Design review of a minibinder against a bacterial MaoC-like domain-containing protein

This site on a bacterial MaoC-like domain-containing protein poses a double chemical problem. A strand offers backbone groups that need hydrogen-bond partners, while the helix and loop beside it present largely nonpolar side chains. A binder has to pair with the one and cover the other in a single pose.

Target sequence: MSHKESWEEIQVGEELTPLVHYVTQEHINGFQEFLGHGPSSVKGWMRGHNLHVDEDYSRQHMYGGNVGDGHQTIAYLCELVTSWLPYGALVSGYSEIDIRLTNPTRPGDVITSNGIVKEKMVEQGRRYVVCEVSAIKMDNRLVAIGEIKAMVPDVEKG

Starting 72-residue minibinder: MRSVRYFFGLLASAPSRPQIRVSDGTTVYEFDADDDPDDVDFDLGDMVDVQVRARYDGDTNVLEIDIRRLPQ

A model of the two together, with the target as the first chain:
């Protein structure tokens, strides 16, 4: 399995390696604990109930059950990009994301993240790759779609 | 506030937490690296049907996030 070792190895039109995530209530709870908002958290003045971890609360409200956190969906798309681009891309310089979240995830969903290189560019001496990215459920319903523009650092040796 | 600094949880290579600026189109919330964002009441719910734009500048270690409801 190869990720790209350099900006020069990347071609416009090239497809990123897809990633698959299995959404479980356990994974949703774990992400919320990472953020400090999980079932064991007692922080915050007005924190009582959470659509992602409190099943009784979420059933009584508009969604009819727990939903995954949209931050986690964006993290899936970021992982798609960072797992494929040279090390340090996205985080070592200047980066942008522009993501539209279109549907929630729920426990039991299988989410496939896909991407394609839309553009390579040099701006102000910095080298960038723009990826079009999407996340879909098994039934092909769109969960998220957009673009990630990542600065690719000068990787001397790989 | 749900911890928006974890929004880019993949920024693990940063040596320190970034300054964070979040806009919902009406209000801008700013957090220094030492602020505790968990005590700020900023909650965009499940972040469904929204547009999220974020820009990270590694030279200044500033993360800007713009979150808007999708139109219509």
């Amino acid at each position: 399995m190869s990720h790209k070792e350099s900006w020069e190895e990347i071609q416009v039109g090239e497809e990123l390696t897809p990633l698959v995530h299995y959404v479980t209530q356990e994974h949703i709870n774990g992400f919320q604990e990472f953020l400090g908002h999980g079932p064991s958290s007692v922080k915050g003045w007005m924190r009582g109930h959470n659509l992602h971890v409190d099943e009784d609360y979420s059933r009584q409200h508009m969604y009819g059950g727990n939903v995954g956190d949209g931050h986690q969906t964006i993290a899936y798309l970021c992982e798609l990009v960072t797992s494929w681009l040279p090390y340090g891309a996205l985080v070592s310089g200047y980066s942008e994301i522009d993501i539209r979240l279109t549907n929630p995830t729920r426990p039991g969903d299988v989410i496939t993240s896909n991407g394609i290189v839309k553009e390579k560019m040099v701006e102000q001496g910095r080298r960038y790759v723009v990826c079009e990215v999407s996340a879909i459920k098994m039934d092909n319903r769109l969960v998220a779609i957009g673009e990630i523009k990542a600065m690719v650092p000068d990787v001397e040796k790989g | 506030m749900r911890s928006v600094r974890y929004f880019f949880g993949l920024l693990a290579s940063a040596p320190s937490r970034p300054q964070i600026r979040v806009s919902d189109g009406t209000t801008v919330y700013e957090f220094d690296a030492d602020d505790d964002p968990d005590d700020v009441d900023f909650d965009l719910g499940d972040m469904v049907d929204v547009q999220v734009r974020a820009r990270y500048d590694g030279d200044t270690n500033v993360l800007e996030i713009d979150i808007r409801r999708l139109p219509q």

All structures and effects on binding described here come from computer modelling, not measurement. In the starting design, the binder's third strand pairs with the target backbone from Ser95 to Leu101. From the binder's first helix, Phe7 meets target His71 and Ile74, and Phe8 meets target Ile97. Each trial mutates the current lead, initially this design, and is judged against it.

Trial 1, p.Ser23Asp, is predicted to leave the stability of the complex about the same. Neither serine nor aspartate keeps in contact with the target from this spot on the binder's first strand, which may be why the added charge matters little despite a shift in pose. The mutation is not kept.

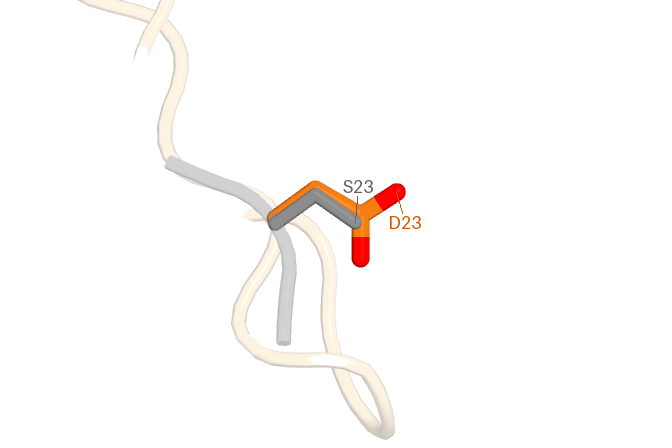
The p.Ser23Asp site, with the old side chain gray and the new one orange; target residues, blue in close-ups, are too distant to appear here. Only one of the repeated predictions is pictured each time, with dashes for its possible hydrogen bonds; the text counts only contacts that most of the models share.

Trial 2 introduces p.Ser3Leu/p.Pro15Gly and is predicted to stabilize the complex. Ser3, in the binder's first helix, has no lasting partner, whereas leucine rests against target His71 and Ile74. Binder loop position 15 stays out of contact. As the pose adjusts, binder Leu10 and Ala14 reach target Val91, and binder Met47 reaches target Gly70. Extra nonpolar burial is a plausible cause, but glycine's flexibility could also contribute. Both mutations pass into the current lead.

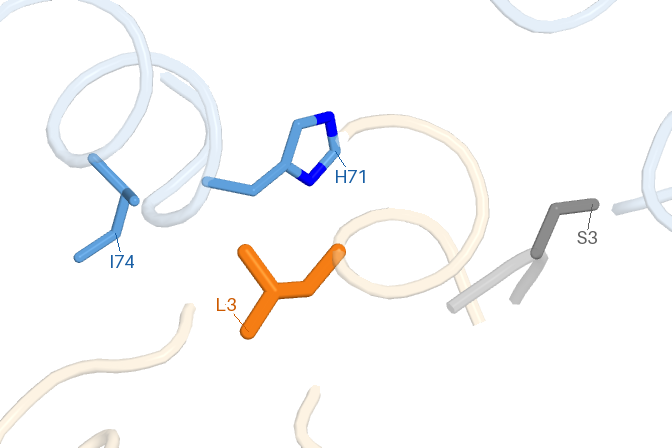
The p.Ser3Leu mutation beside target His71 and Ile74, with the old binder laid onto the new pose.

In trial 3, p.Val4Pro/p.Gly58Pro has little predicted effect on stability. Binder helix position 4 makes no regular contact either way. Binder loop residue 58 trades a backbone hydrogen bond with target Gly93 for proline contacts with target Gly93 and Tyr94, and the helix exchanges some partners. Gains and losses may cancel, and the pair is left behind.

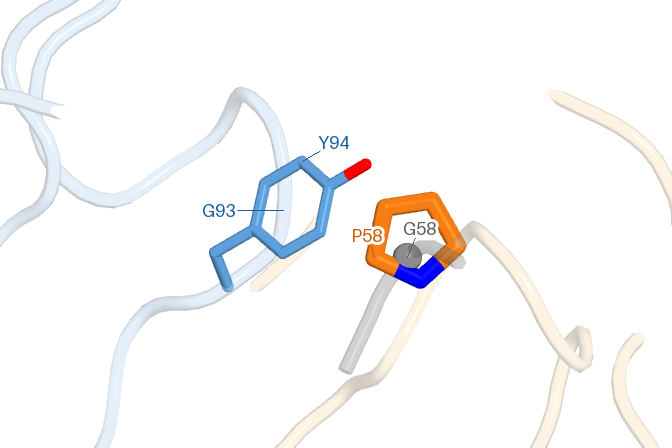
The p.Gly58Pro mutation with target Gly93 and Tyr94.

Trial 4, p.Arg17Lys, is predicted to be roughly neutral. The swap preserves a positive charge in a binder loop where neither side chain holds on to the target. Arg17 stays.

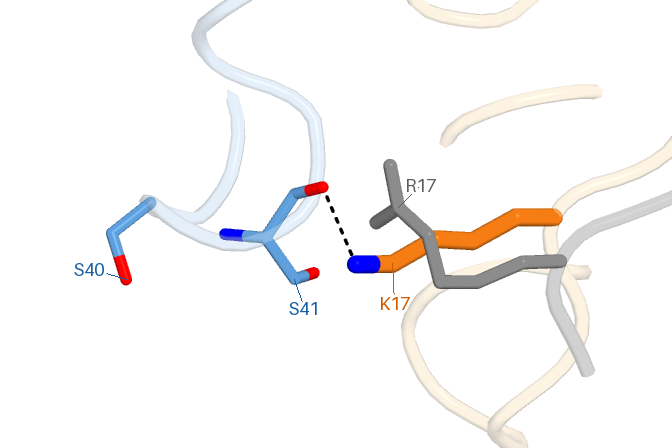
The p.Arg17Lys mutation near target Ser40 and Ser41.

With p.Val48Ile in trial 5, predicted stability is essentially unchanged. Valine in this binder loop touches target Asn103 and Pro104, while isoleucine touches only Pro104. The extra carbon seems to find nothing useful to cover, and the current lead stands.

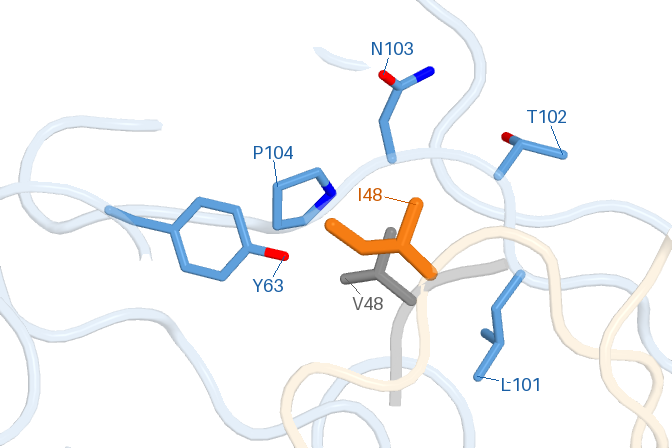
The p.Val48Ile mutation among target Tyr63, Leu101, Thr102, Asn103 and Pro104.

Trial 6 introduces p.Arg5Leu/p.Asp46Ser and is predicted to destabilize the complex. Binder helix position 5 only grazes the target, at Leu35 before and Phe34 after. In a binder loop, Asp46 lies against target Tyr63, whereas Ser46 makes a backbone hydrogen bond to it. Binder Leu44 gains contacts in the shifted pose, but binder Leu3 and Phe7 both leave target Ile74. Uncovering that nonpolar side chain may be the cost, though neither mutation is isolated. Both are dropped.

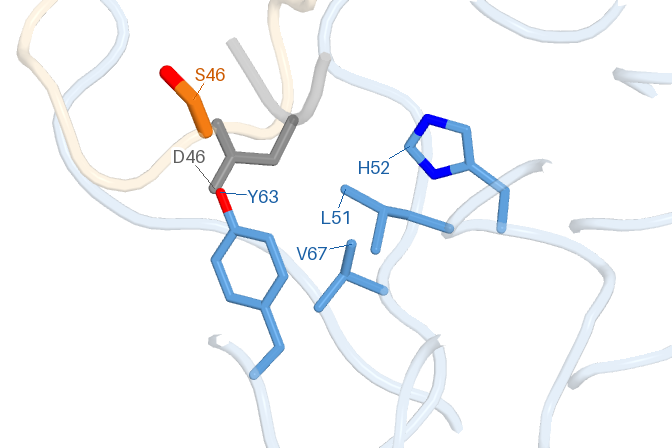
The p.Asp46Ser mutation with target Leu51, His52, Tyr63 and Val67.

Trial 7, p.Leu10Arg/p.Arg53Lys, is predicted to destabilize the complex severely. Binder helix residue 10 moves from target Val91 to Thr82. On the binder's third strand, Lys53 still touches target Asp98 but lacks arginine's salt bridge to it. A charge beside a nonpolar patch and a lost ion pair could each hurt, and the trial cannot separate them. Neither mutation is kept.

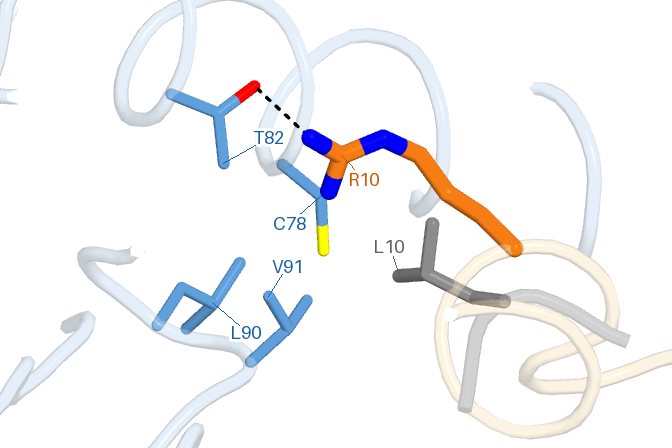
The p.Leu10Arg mutation with target Cys78, Thr82, Leu90 and Val91.

In trial 8, p.Tyr56Phe is predicted to stabilize the complex. Tyrosine at this end of the binder's third strand forms a backbone hydrogen bond with target Ser95. Phenylalanine retains it, adds backbone bonding to target Tyr94 and lies against target Gly93. The pose also shifts, so that binder Leu10, Leu11 and Ala14 leave target Val91, both leucines meet target Leu90, and Leu10 reaches target Cys78. Removing the hydroxyl probably lets the ring settle without burying a polar group, helping strand and helix to seat together. Phe56 joins the current lead.

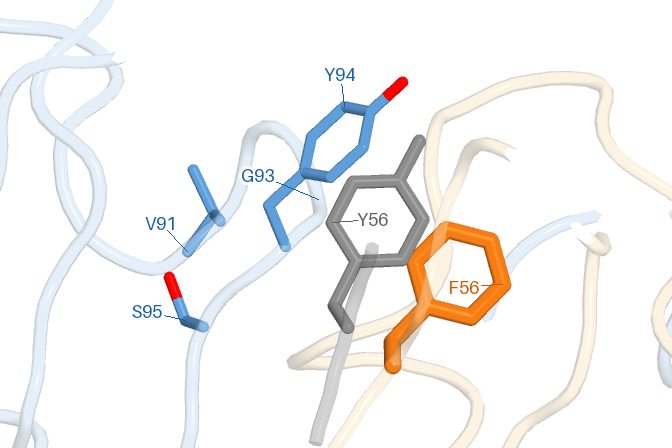
The p.Tyr56Phe mutation with target Val91, Gly93, Tyr94 and Ser95.

Trial 9 makes p.Gln51Arg, which is predicted to destabilize the complex. On the binder's third strand, a hydrogen bond to target Asp98 becomes a salt bridge, and the arginine also lies against target Arg100. That neighboring positive charge may offset the ion pair. Binder Leu10 and Leu11 also slip from target Leu90 back to Val91. Gln51 is retained.

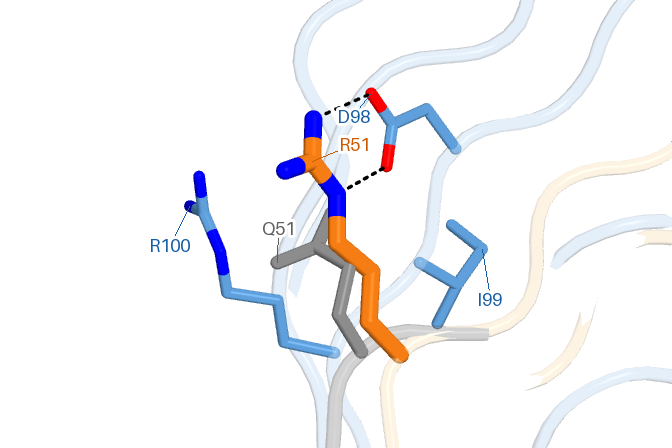
The p.Gln51Arg mutation with target Asp98, Ile99 and Arg100.

For p.Arg2Ser/p.Val52Ile in trial 10, the prediction is a destabilized complex. Binder helix residue 2 touches target His71 as either arginine or serine. Binder strand residue 52 keeps its contact with target Ile74 and its backbone bond to target Ile99, and now reaches target Leu101. However, the helix gives up leucine contacts with target Cys78 and Leu90, which may outweigh the local gain. The current lead is unchanged.

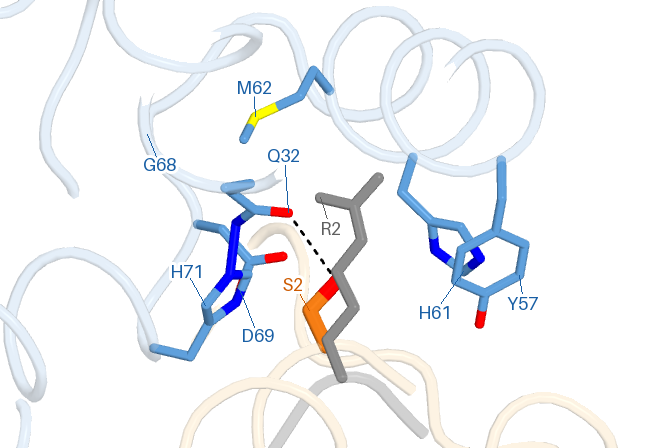
The p.Arg2Ser mutation with nearby target residues, including Met62, Asp69 and His71.

Trial 11 applies p.Val52Ile alone, and it too is predicted to destabilize the complex. The backbone bond to target Ile99 survives, but the side chain exchanges target Ile74 for Leu101, and binder Leu10 and Leu11 again move from target Leu90 to Val91. Isoleucine is thus unfavorable without any change at position 2, perhaps because its bulk disturbs the fit of strand and helix. Val52 stays.

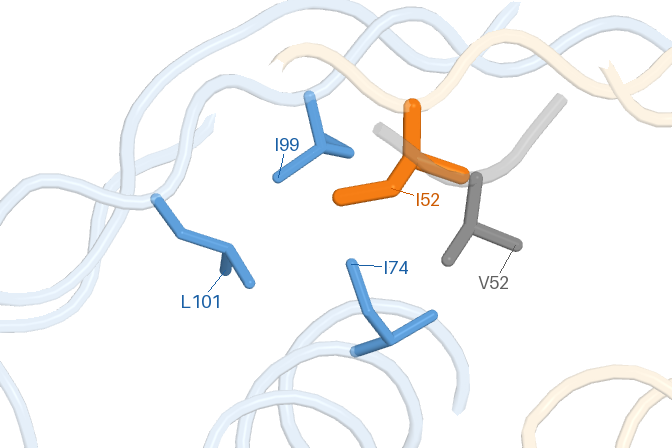
The p.Val52Ile mutation with target Ile74, Ile99 and Leu101.

In trial 12, p.Leu11Asn/p.Asp49Ala is predicted to destabilize the complex strongly. Binder Leu11 spans target Leu90 and Ile97, whereas asparagine has no persistent contact, and neighboring Leu10 loses target Cys78 and Leu90. Binder strand position 49 keeps its backbone bond to target Leu101. Loss of a nonpolar helix anchor is the likelier explanation, although removing the aspartate may contribute. Both mutations are discarded.

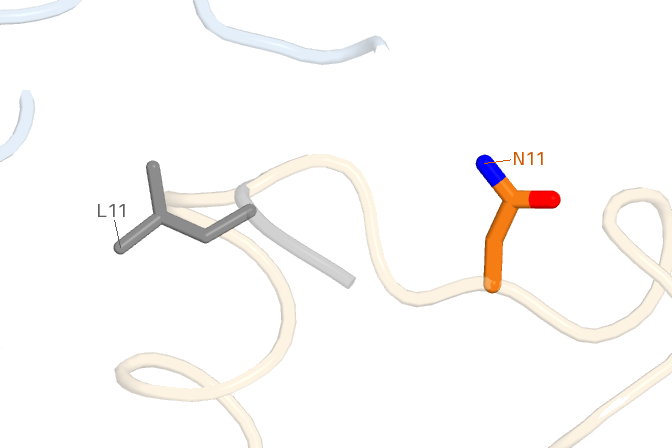
The p.Leu11Asn site, with the old binder laid onto the new pose and no target residue near enough to draw.

Trial 13, p.Phe31Leu, is predicted to destabilize the complex. Neither residue engages the target from the binder's second strand, so direct contacts do not explain the result. The smaller side chain might alter the binder's own packing, since the pose shifts and binder Leu10 trades target Cys78 and Leu90 for Val91. The binder keeps Phe31.

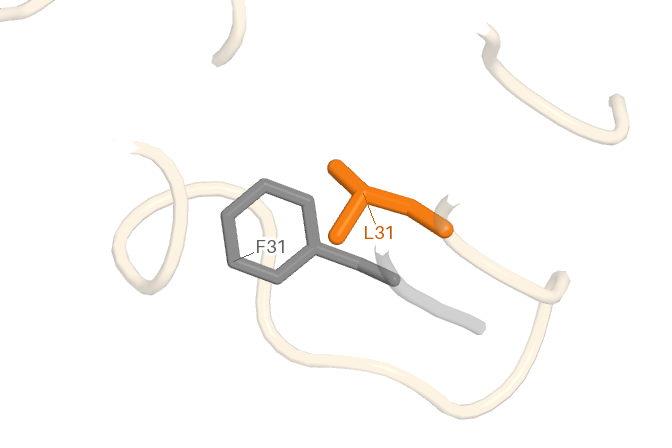
The p.Phe31Leu site, with no target residue near enough to draw.

With p.Phe8Tyr in trial 14, the complex is predicted to be destabilized. Phe8 of the binder helix has no sustained target contact in the current lead, and tyrosine gains none. The hydroxyl's effect therefore appears indirect, with binder Leu10 and Leu11 again leaving target Leu90 for Val91. The mutation is not carried forward.

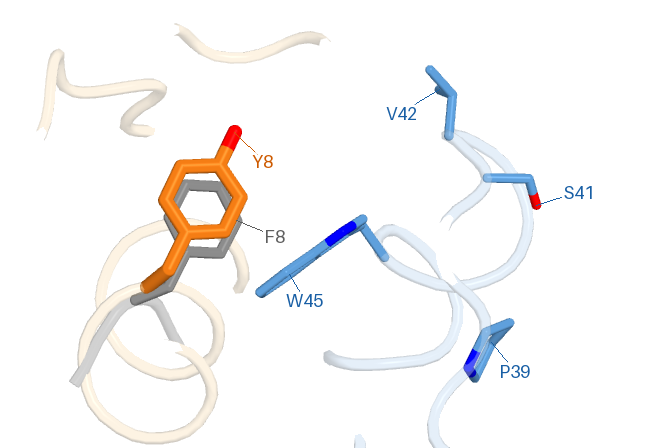
The p.Phe8Tyr mutation near target Pro39, Ser41, Val42 and Trp45.

Trial 15 combines p.Val52Ile/p.Arg68Glu and is predicted to destabilize the complex. Binder Ile52 again favors target Leu101 over Ile74, while position 68 on the binder's fourth strand stays out of contact with either charge. Binder Arg2 gains a salt bridge to target Asp69, but binder Phe7 loses target Ile74 and binder Leu10 loses target Cys78 and Leu90. The charge reversal evidently does not rescue the isoleucine, and neither is kept.

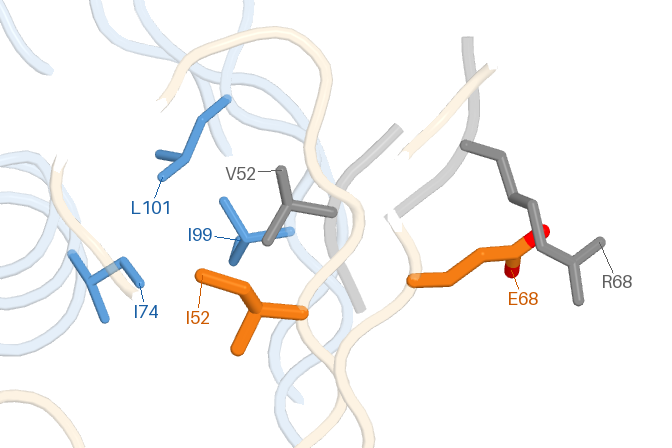
The p.Val52Ile/p.Arg68Glu variant with target Ile74, Ile99 and Leu101.

In trial 16, p.Leu3Met/p.Ala12Ile is predicted to destabilize the complex greatly. Binder Leu3 touches target His71, and the longer methionine also reaches target Leu35 and His37. Binder loop residue 12 only brushes target Val91 in either form. Further along the helix from position 3, binder Tyr6 loses target Ala75 and Cys78, and binder Leu10 loses target Leu90. Either larger side chain could be displacing the helix, and both are dropped.

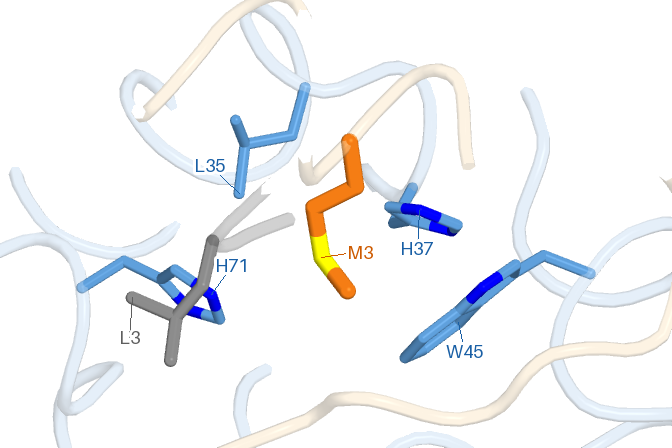
The p.Leu3Met mutation with target Leu35, His37, Trp45 and His71, with the old binder laid onto the new pose.

The best design overall is that of trial 8, carrying p.Ser3Leu/p.Pro15Gly/p.Tyr56Phe. It is predicted to form a far more stable complex than the starting design, and its interface is modelled with confidence.

Final sequence: MRLVRYFFGLLASAGSRPQIRVSDGTTVYEFDADDDPDDVDFDLGDMVDVQVRARFDGDTNVLEIDIRRLPQ

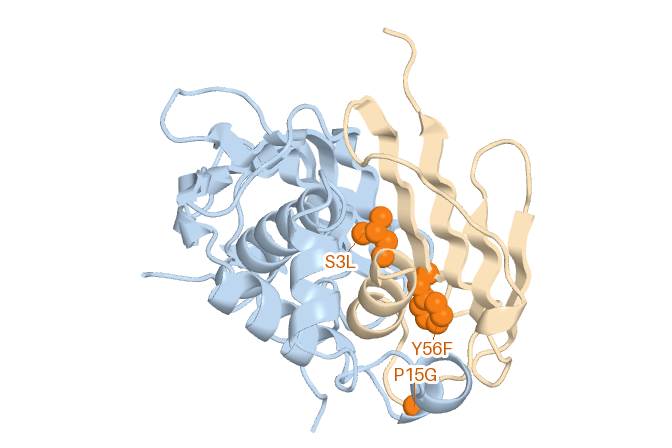
The final complex, with the target pale blue, the binder pale orange and side chains that differ from the start as orange spheres.

The predictions favor a binder whose strand, from position 49 to 56, pairs with the target backbone between Tyr94 and Leu101. On that strand they prefer phenylalanine to tyrosine at 56, valine to isoleucine at 52, and glutamine to arginine at 51, opposite target Asp98. At the edge, binder Asp59 forms a salt bridge with target Arg126, although no trial tests it.

They also favor a nonpolar helix face, with binder Leu3 against target His71, binder Tyr6 against target Ala75 and Cys78, binder Phe7 against target Ile74 and Ile97, and binder Leu10 and Leu11 over target Cys78, Leu90 and Ile97. Charged or polar residues at binder positions 10 and 11 and larger ones at 3 and 12 look best avoided, though that evidence comes from paired mutations. Binder Phe8 and Phe31 are worth preserving even without lasting target contacts. In these models, a new local contact does not pay when the same variant draws the helix leucines away from target Cys78 and Leu90.